The surface this nanobody covers is a patch where a helix, the edges of strands and several connecting loops come together. Acidic side chains are scattered across it, with greasy and aromatic ones between them. It belongs to an SRPBCC domain-containing protein from Bacillota. Every verdict on binding below is a prediction drawn from a modelled interface, and the structures are computed too; nothing here has been measured.

Target sequence: MKNMEFSIEIHASKDKVWATLWDDATFRDWASLIDEGTYMKGIMTEGNEIQFLSSLNGYGVTSLIAKLSPNEYVLFRHNADTKESGQQEREKEWTGGTESYSLSEKNGVTTLIVKIDVPQEQEETFRIRIPEALERIKTLAEK

Starting nanobody: QVQLQESGGGLVQPGGSLRLSCAASGTISLYQPMGWYRQAPGKERELVASIRGFGGKDYAESVEGRFTISRDNVKNTLYLQMNSLKPEDTAMYYCRDESDSSWGQGTQVTVSS

The predicted pose of the binder on its target:
Amino acid sequence: MKNMEFSIEIHASKDKVWATLWDDATFRDWASLIDEGTYMKGIMTEGNEIQFLSSLNGYGVTSLIAKLSPNEYVLFRHNADTKESGQQEREKEWTGGTESYSLSEKNGVTTLIVKIDVPQEQEETFRIRIPEALERIKTLAEK
Amino acid sequence: QVQLQESGGGLVQPGGSLRLSCAASGTISLYQPMGWYRQAPGKERELVASIRGFGGKDYAESVEGRFTISRDNVKNTLYLQMNSLKPEDTAMYYCRDESDSSWGQGTQVTVSS
């Protein structure tokens, strides 16, 4: 696993940025720049499992919401791959990778920090795509 | 539909190495299951290696420890690194997109002294 960190400053309140991140329509918009057709299924409550899925092929990941402070912080732990039709597969080699989103606001400007553990072979993909998704989040939130 | 094109096959001596590539014509999803298969003359096509999710990998017993499957989603390419090649590895190797059962055209690997 490679640990990666990204940040962006967004001229919008942290409440607006949080809504842009996790509301269904805007999530589908910016997340598709990382993996086409990505959507989220489940309820975002600490201790719940949720799924990140591709609308194109039905595959994705099942993740635990390990920590949640609304409008400020969420920590996902990726526990399993998800099969087509929503069936869950156990992923033995990729247990415990994490992904977190942190928001802090000062003078009407929100700093978003994304920390993500990725397999080594996906490092280049994420290095290219995450900054593009962050710029899209900024555009959506600043409307 | 993604179109798949294999390359990197050839003639190699026993104990040698080859790296196969499978180029996709479109975007490969990060979670898309894909695999390498092979078919020797007179035999059925058999699974060699598969990859799904962020790194779930499975190998045929006959190649485990010698072959490594990987993918590069920036280049939309699936790879098979084949080390310590044996004559019984001689076959046509095929790339497959397991999500929609698409196949490539194949690349020949021949291992002989």

Residues are counted straight along each chain, not by an antibody numbering scheme. In the starting model, three binding loops (CDR1, CDR2 and CDR3) and a stretch of framework touch the target. In CDR1, L30 lies against the target's D35 and F126 and makes a hydrogen bond to D35 through its backbone, while Y31 rests on the target's Y59, G60 and V61. P33 also meets Y59, as does S99 from CDR3. In CDR2, F54 covers the target's P119 and F126, and K57 forms a salt bridge with E121 and a backbone hydrogen bond to E93. In the framework, N73 hydrogen-bonds to the target's Q122 and, through its backbone, to R129, while V74 sits against T125 and I128. This is the first template, and each design below changes two residues of the template current at that point.

The first design carries the CDR2 mutations G55S and G56R. If the nanobody undergoes both, its complex with the target is predicted to form far more readily, so both are carried into the template. The two glycines only graze the target's E91 and E93. S55 now rests on P119, R56 comes near E89 and E91, and the neighboring F54 also reaches Q122. A positive charge placed beside so many acids is a likely contributor, though the two mutations are not separated.

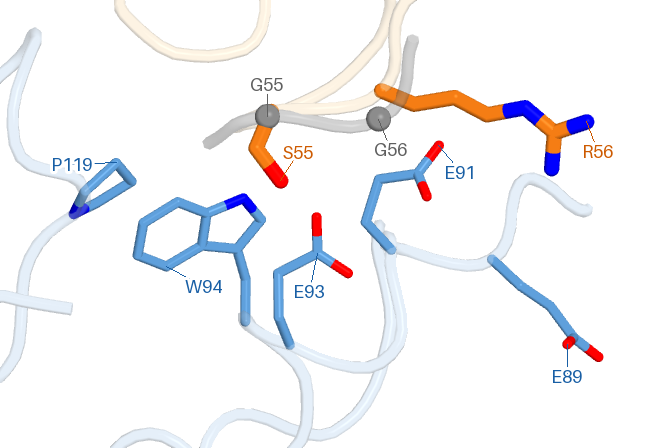
G55S and G56R in close-up, with the old side chains in gray, the new ones in orange and the target's E89, E91, E93, W94 and P119 in blue. Only one of the repeated predictions is pictured each time, with dashes for its possible hydrogen bonds; the text follows the consensus of the predictions, so the two can differ.

Next come L30Y in CDR1 and R56Y in CDR2. Per the model, the pair probably lowers affinity for the target, and by a wide margin, so the template stands. Before the change, L30 holds D35 and F126 while R56 skims E89 and E91. Afterward the model settles on no dependable placement, so there are no new contacts to read. Tyrosine is bulkier and more polar than leucine, which may suit the spot by F126 poorly, but R56Y could share the blame.

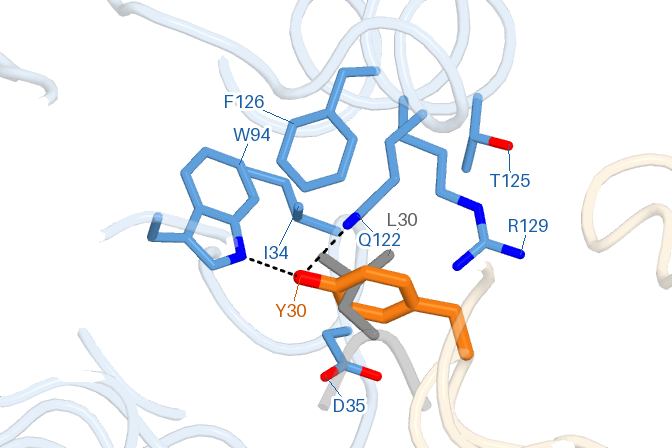
L30Y in close-up, beside the target's I34, D35, W94, Q122, T125, F126 and R129.

The next design combines Y31P in CDR1 with F54L in CDR2. Modelled in complex with the target, it is seemingly a much weaker binder, and it is set aside. In the template, Y31 lies on the target's Y59, G60, V61 and D81, and F54 covers P119, Q122 and F126 while its backbone hydrogen-bonds to D81. The new model gives no reliable pose. Proline has no aromatic ring to offer Y59, a plausible part of the loss, though F54L changes at the same time.

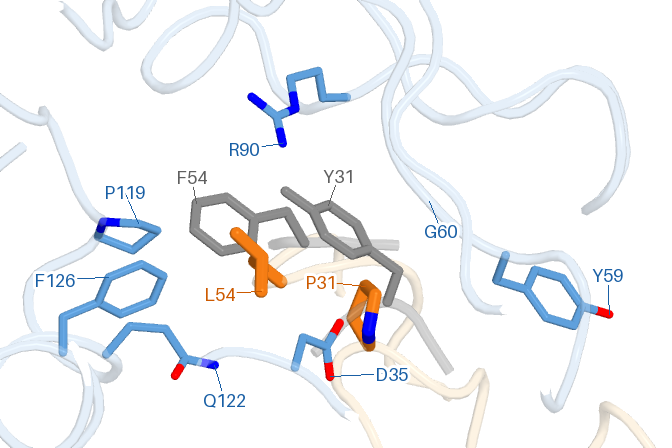
Y31P and F54L, laid onto the earlier design's pose, near the target's D35, Y59, G60, R90, P119, Q122 and F126.

P33D in CDR1 and R52F in CDR2 are then tried together. In terms of predicted binding, this design is a large step backward from the template, which stays as it is. D33 still rests on the target's Y59 and even gains a salt bridge with R90, while residue 52 merely brushes D81 both before and after. Perhaps a charged side chain against the ring of Y59 costs more than the salt bridge returns, but the contacts alone do not show this.

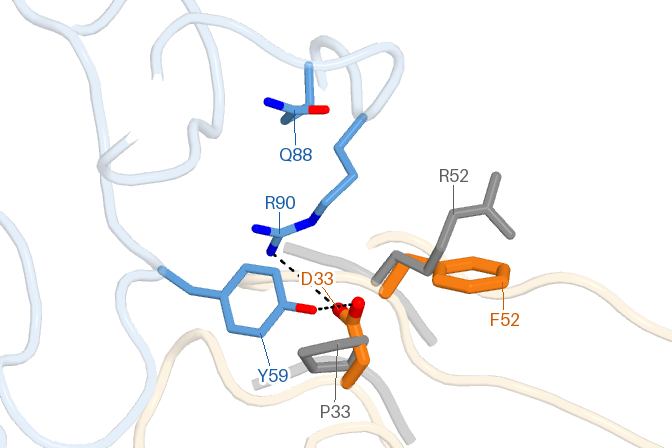
P33D and R52F in close-up, with the target's Y59, Q88 and R90.

Two neighbors in CDR1 change next: Y31S and Q32Y. If they go ahead, the template is predicted to remain by far the better binder. Y31 starts out on the target's Y59, G60, V61 and D81, and Q32 has only a glancing contact with N57. With both replaced, no trustworthy pose emerges. Serine is small and lacks a ring, so it probably cannot fill tyrosine's place, and the tyrosine now at 32 does not make up for it.

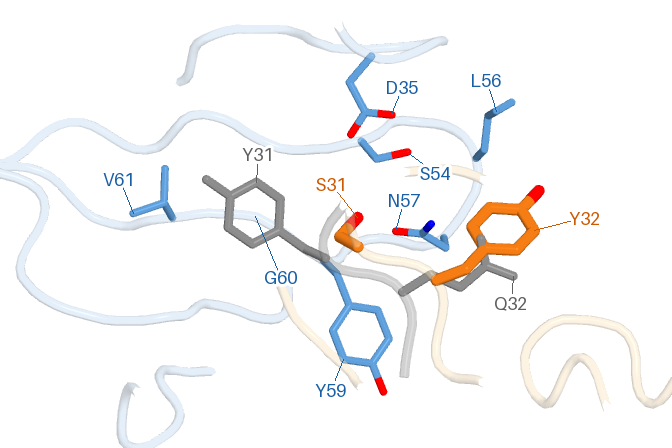
Y31S and Q32Y in close-up, around the target's D35, S54, L56, N57, Y59, G60 and V61.

CDR1 is also the site of S29N and Q32N. Swap them in and the nanobody ends up, by prediction, a weaker binder, so neither is kept. S29 begins with a hydrogen bond to the target's N57. N29 gives that up for D35, which it touches and hydrogen-bonds, and its side chain also hydrogen-bonds to the backbone of E36. N32 now hydrogen-bonds to N57. The design thus gains polar contacts yet is predicted to bind less well, and the contacts do not explain why.

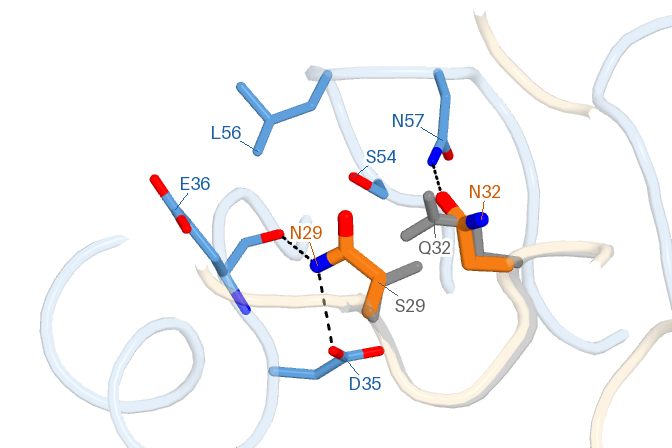
S29N and Q32N in close-up, with the target's D35, E36, S54, L56 and N57.

The next design pairs S29G in CDR1 with F54M in CDR2. If the nanobody undergoes both, its complex with the target is predicted to form more readily, and both join the template. G29 loses the hydrogen bond to N57 and only grazes D35. M54 stays on the target's P119, Q122 and F126 but drops the backbone hydrogen bond to D81. Nearby, R56 now contacts E93 and forms a salt bridge with it. Methionine is greasy and flexible, which probably suits this nonpolar contact, though S29G may contribute too.

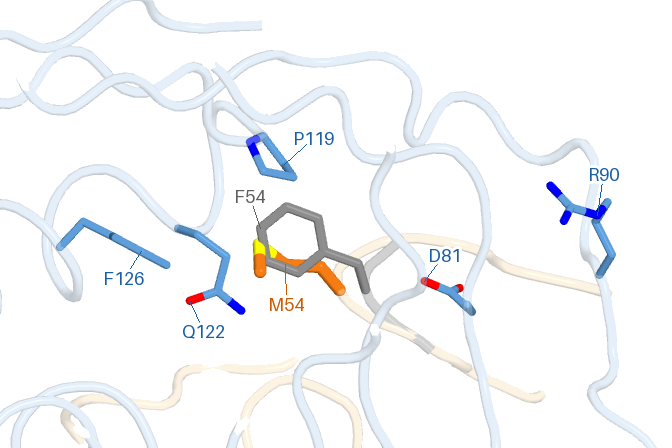
F54M in close-up, over the target's D81, R90, P119, Q122 and F126.

R52T and D58S, both in CDR2, follow. Per the model, the pair probably does not alter affinity for the target appreciably, and the template is left alone. R52 only skims the target's D81 and E89, T52 has no lasting contact, and residue 58 touches nothing steadily in either version. S55 picks up a contact with E121. Since little contact is at stake, a small effect is unsurprising, and the positive charge of R52 appears dispensable here.

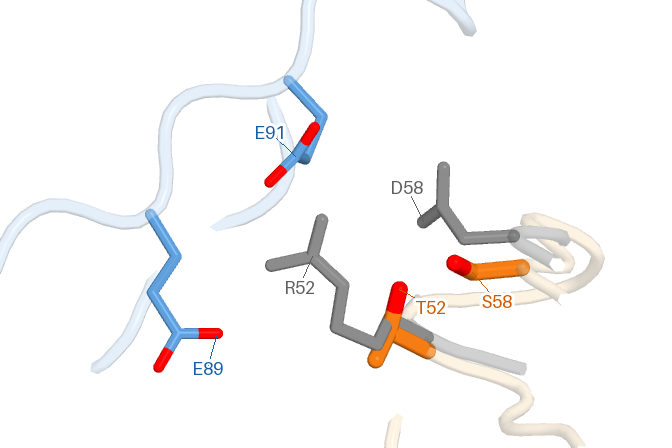
R52T and D58S in close-up, near the target's E89 and E91.

Q32T in CDR1 now joins G53R in CDR2. Modelled against the target, this design is seemingly a much weaker binder, so the template holds. On paper it gains: T32 hydrogen-bonds to the target's N57, and R53 contacts D81 and W94 and forms a salt bridge with D81, where G53 only brushes D81. T27 also reaches E36, and S99 reaches N57. None of this accounts for the predicted loss, a reminder that added contacts do not guarantee better binding.

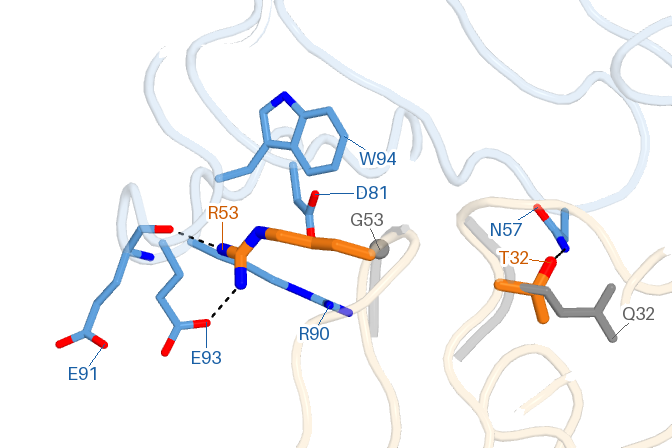
Q32T and G53R in close-up, with the target's N57, D81, R90, E91, E93 and W94.

The following design has G29V in CDR1 and R56L in CDR2. In terms of predicted binding, it is a large step backward from the template, and neither mutation is kept. V29 gains a contact with the target's D35, while R56 loses its salt bridge with E93, leaving L56 to graze D81, R90 and E91. The framework's V74 also lets go of E124. A purely greasy side chain probably fits poorly among these acids, although G29V may matter as well.

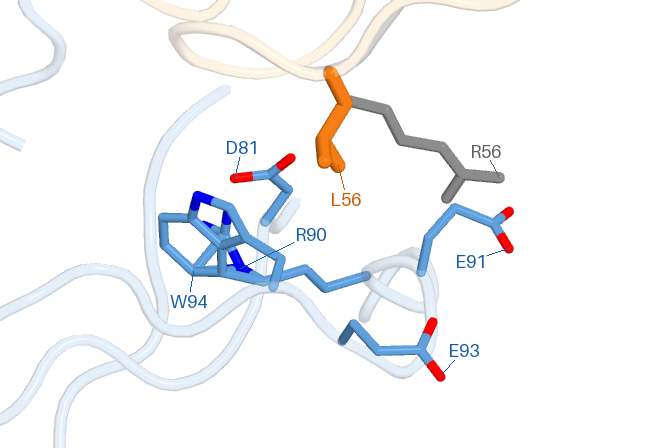
R56L in close-up, among the target's D81, R90, E91, E93 and W94.

Two adjacent CDR1 positions become phenylalanine in L30F and Y31F. If both go ahead, the template is predicted to be the better binder, so it remains. F30 keeps the backbone hydrogen bond to the target's D35 and spreads over I34, D35, Q122, T125 and F126. F31 stays on Y59, G60 and V61 and adds W94. T27 gains E36, while V74 loses E124. More aromatic contact accompanies a weaker prediction here, and the contact list gives no clear reason.

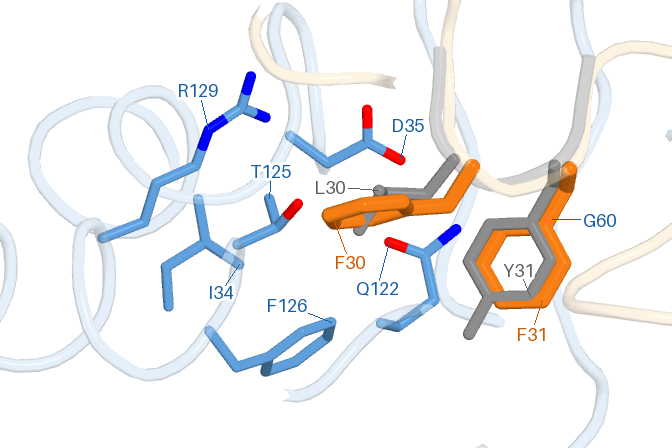
L30F and Y31F in close-up, with the target's I34, D35, G60, Q122, T125, F126 and R129.

T27Y in CDR1 is paired with M54I in CDR2. Swap them in and the nanobody ends up, by prediction, binding about as well as the template, which is therefore retained. T27 merely skims the target's E36, whereas Y27 touches D35 and E36 and hydrogen-bonds to D35, R129 and the backbone of E36. I54 keeps P119 and Q122, trades F126 for W94, and makes a backbone hydrogen bond to D81. R56 gives up its salt bridge with E93 and leans on E91 instead. Gains and losses may simply offset each other.

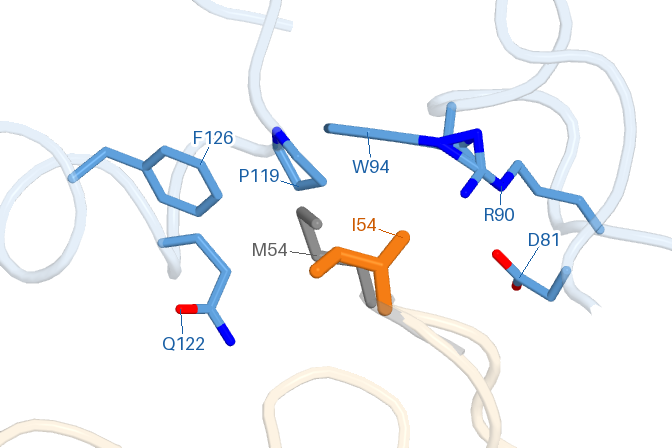
M54I in close-up, beside the target's D81, R90, W94, P119, Q122 and F126.

L30H and Y31M replace neighboring CDR1 residues. If the nanobody undergoes both, its complex with the target is predicted to form far less readily, and the template stays. L30 gives up its place on D35 and F126, and Y31 its place on Y59, G60 and V61, with no well-defined pose to replace them. Methionine is greasy but has no aromatic ring, which may be what position 31 misses, though L30H could be equally to blame.

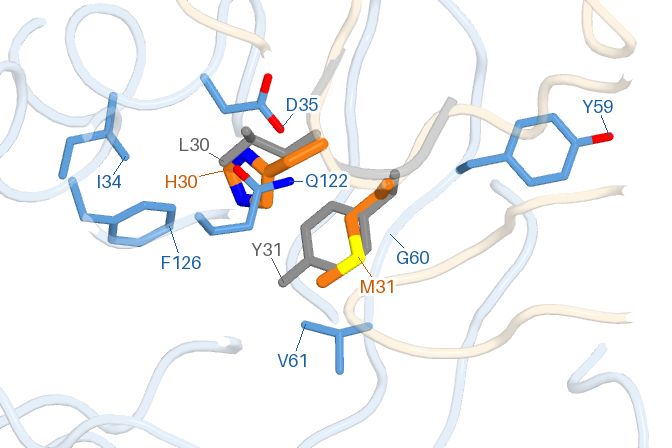
L30H and Y31M in close-up, near the target's I34, D35, Y59, G60, V61, Q122 and F126.

Still in CDR1, the next design carries T27I and Y31W. Per the model, the pair probably lowers affinity for the target, and neither is adopted. Residue 27 only brushes the target's E36 in both versions. W31 keeps Y59, G60 and V61 and adds D35, but R56 loses its contact and salt bridge with E93. Tryptophan is larger than tyrosine, and its extra bulk may disturb the fit, though T27I is not ruled out.

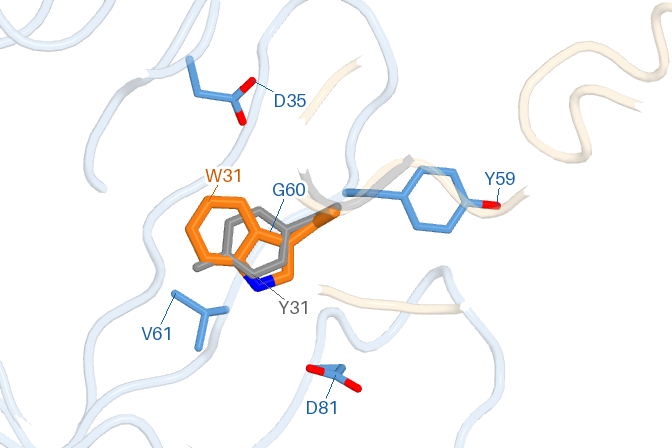
Y31W in close-up, over the target's D35, Y59, G60, V61 and D81.

M54L in CDR2 is combined with D100T in CDR3. Modelled in complex with the target, this design is seemingly about equal to the template as a binder, so nothing changes. L54 holds the target's P119, exchanges its contacts with Q122 and F126 for one with W94, and makes a backbone hydrogen bond to Q122. L30 gains I34, and residue 100 has no steady contact in either version. Leucine is also greasy and similar in size to methionine, which may be why it is tolerated.

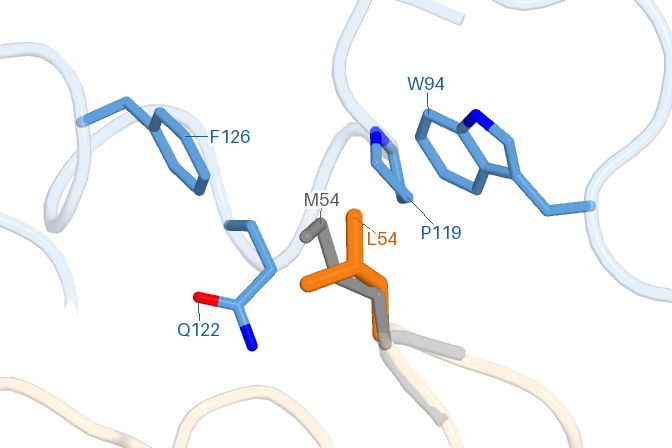
M54L in close-up, with the target's W94, P119, Q122 and F126.

Y31F returns, this time with S101G in CDR3. In terms of predicted binding, the design is neither a clear gain nor a clear loss relative to the template, which carries on. F31 rests on the same target residues as Y31, namely Y59, G60 and V61, and residue 101 makes no steady contact before or after. Phenylalanine is tyrosine without the hydroxyl, so the ring probably matters more here than the polar group.

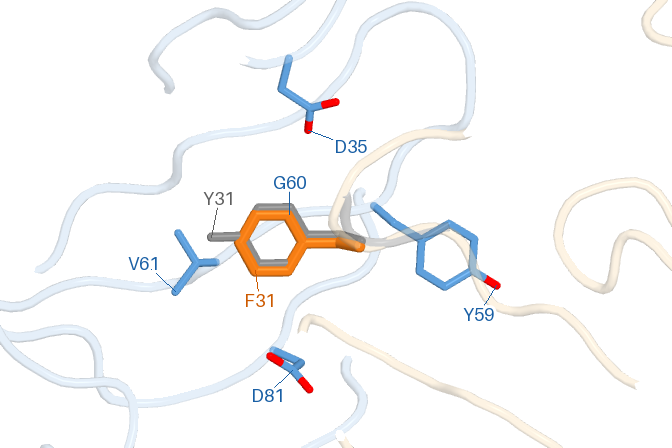
Y31F in close-up, against the target's D35, Y59, G60, V61 and D81.

M54L also returns, now beside R56Y, both in CDR2. If they go ahead, the template is predicted to be roughly matched as a binder, so it is not replaced. L54 keeps P119 and Q122, trades F126 for W94, and adds a backbone hydrogen bond to Q122. Y56 gives up the salt bridge with E93 and sits against E91, while L30 gains I34. Tyrosine is uncharged but still polar, which may make it acceptable beside an acid.

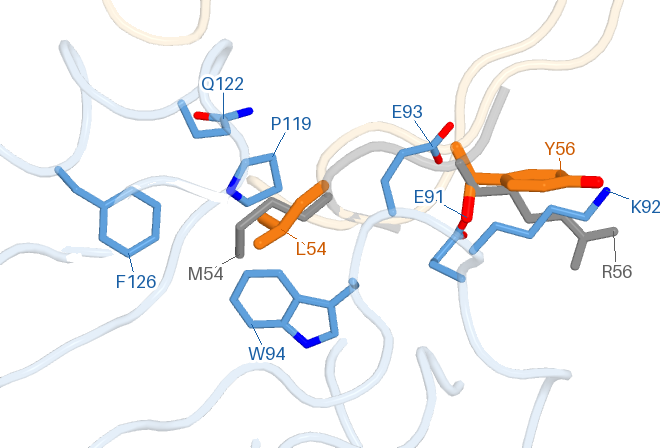
M54L and R56Y in close-up, among the target's E91, K92, E93, W94, P119, Q122 and F126.

Last come S55D in CDR2 and S99T in CDR3. Swap them in and the nanobody ends up, by prediction, binding much like the template, so neither is carried forward. D55 still touches the target's P119, and T99 still touches Y59. Both replacements are small and polar like the serines they replace, which probably explains the limited effect.

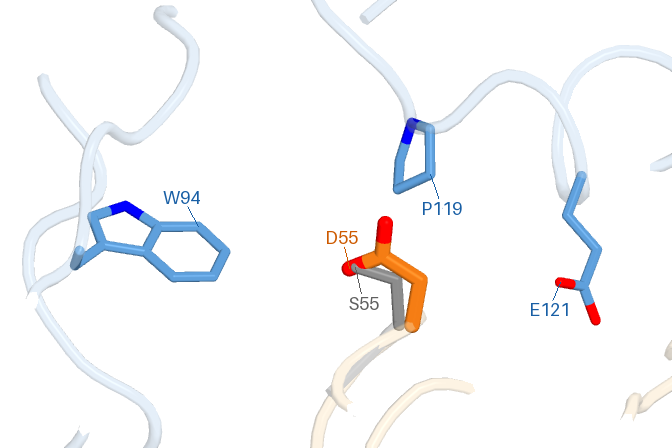
S55D in close-up, near the target's W94, P119 and E121.

The overall best is therefore the design that introduced S29G and F54M on top of G55S and G56R. It is predicted to bind far better than the starting nanobody.

Final nanobody: QVQLQESGGGLVQPGGSLRLSCAASGTIGLYQPMGWYRQAPGKERELVASIRGMSRKDYAESVEGRFTISRDNVKNTLYLQMNSLKPEDTAMYYCRDESDSSWGQGTQVTVSS

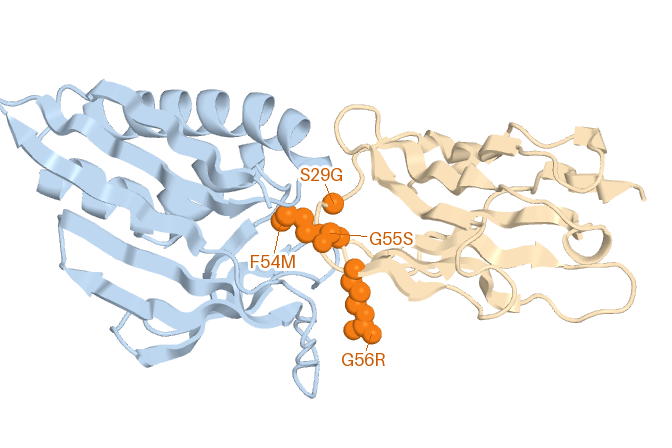
The whole final complex, with the target in pale blue, the binder in pale orange and the side chains that differ from the start as orange spheres.

What does this target want from a binder? The predictions favor an aromatic ring at position 31, against the target's Y59, G60 and V61. Tyrosine serves, and phenylalanine matches it in one pairing; designs with proline, serine or methionine there fall far behind, and the one with tryptophan also slips. Position 54 calls for a greasy side chain over P119 and its neighbors, with methionine, leucine and isoleucine all looking acceptable. At 56, arginine suits the acids E89, E91 and E93. Its salt bridge is not strictly required, since tyrosine holds level in one design, but leucine is best avoided. At 55, a small polar residue is enough.

Other positions call for more caution, because their mutations always came in pairs. Leucine at 30, beside D35 and F126, is the safest choice, as every design that replaces it is predicted to do worse. Proline at 33 and glycine at 53 also look worth keeping, and glycine at 29 seems preferable to asparagine or valine. K57, N73 and V74 contact the target in the final model but are never varied, so their importance is untested. Above all, the predictions favor keeping a well-fitted surface over collecting extra contacts: several designs gain hydrogen bonds, salt bridges or aromatic contacts and are still predicted to bind less well.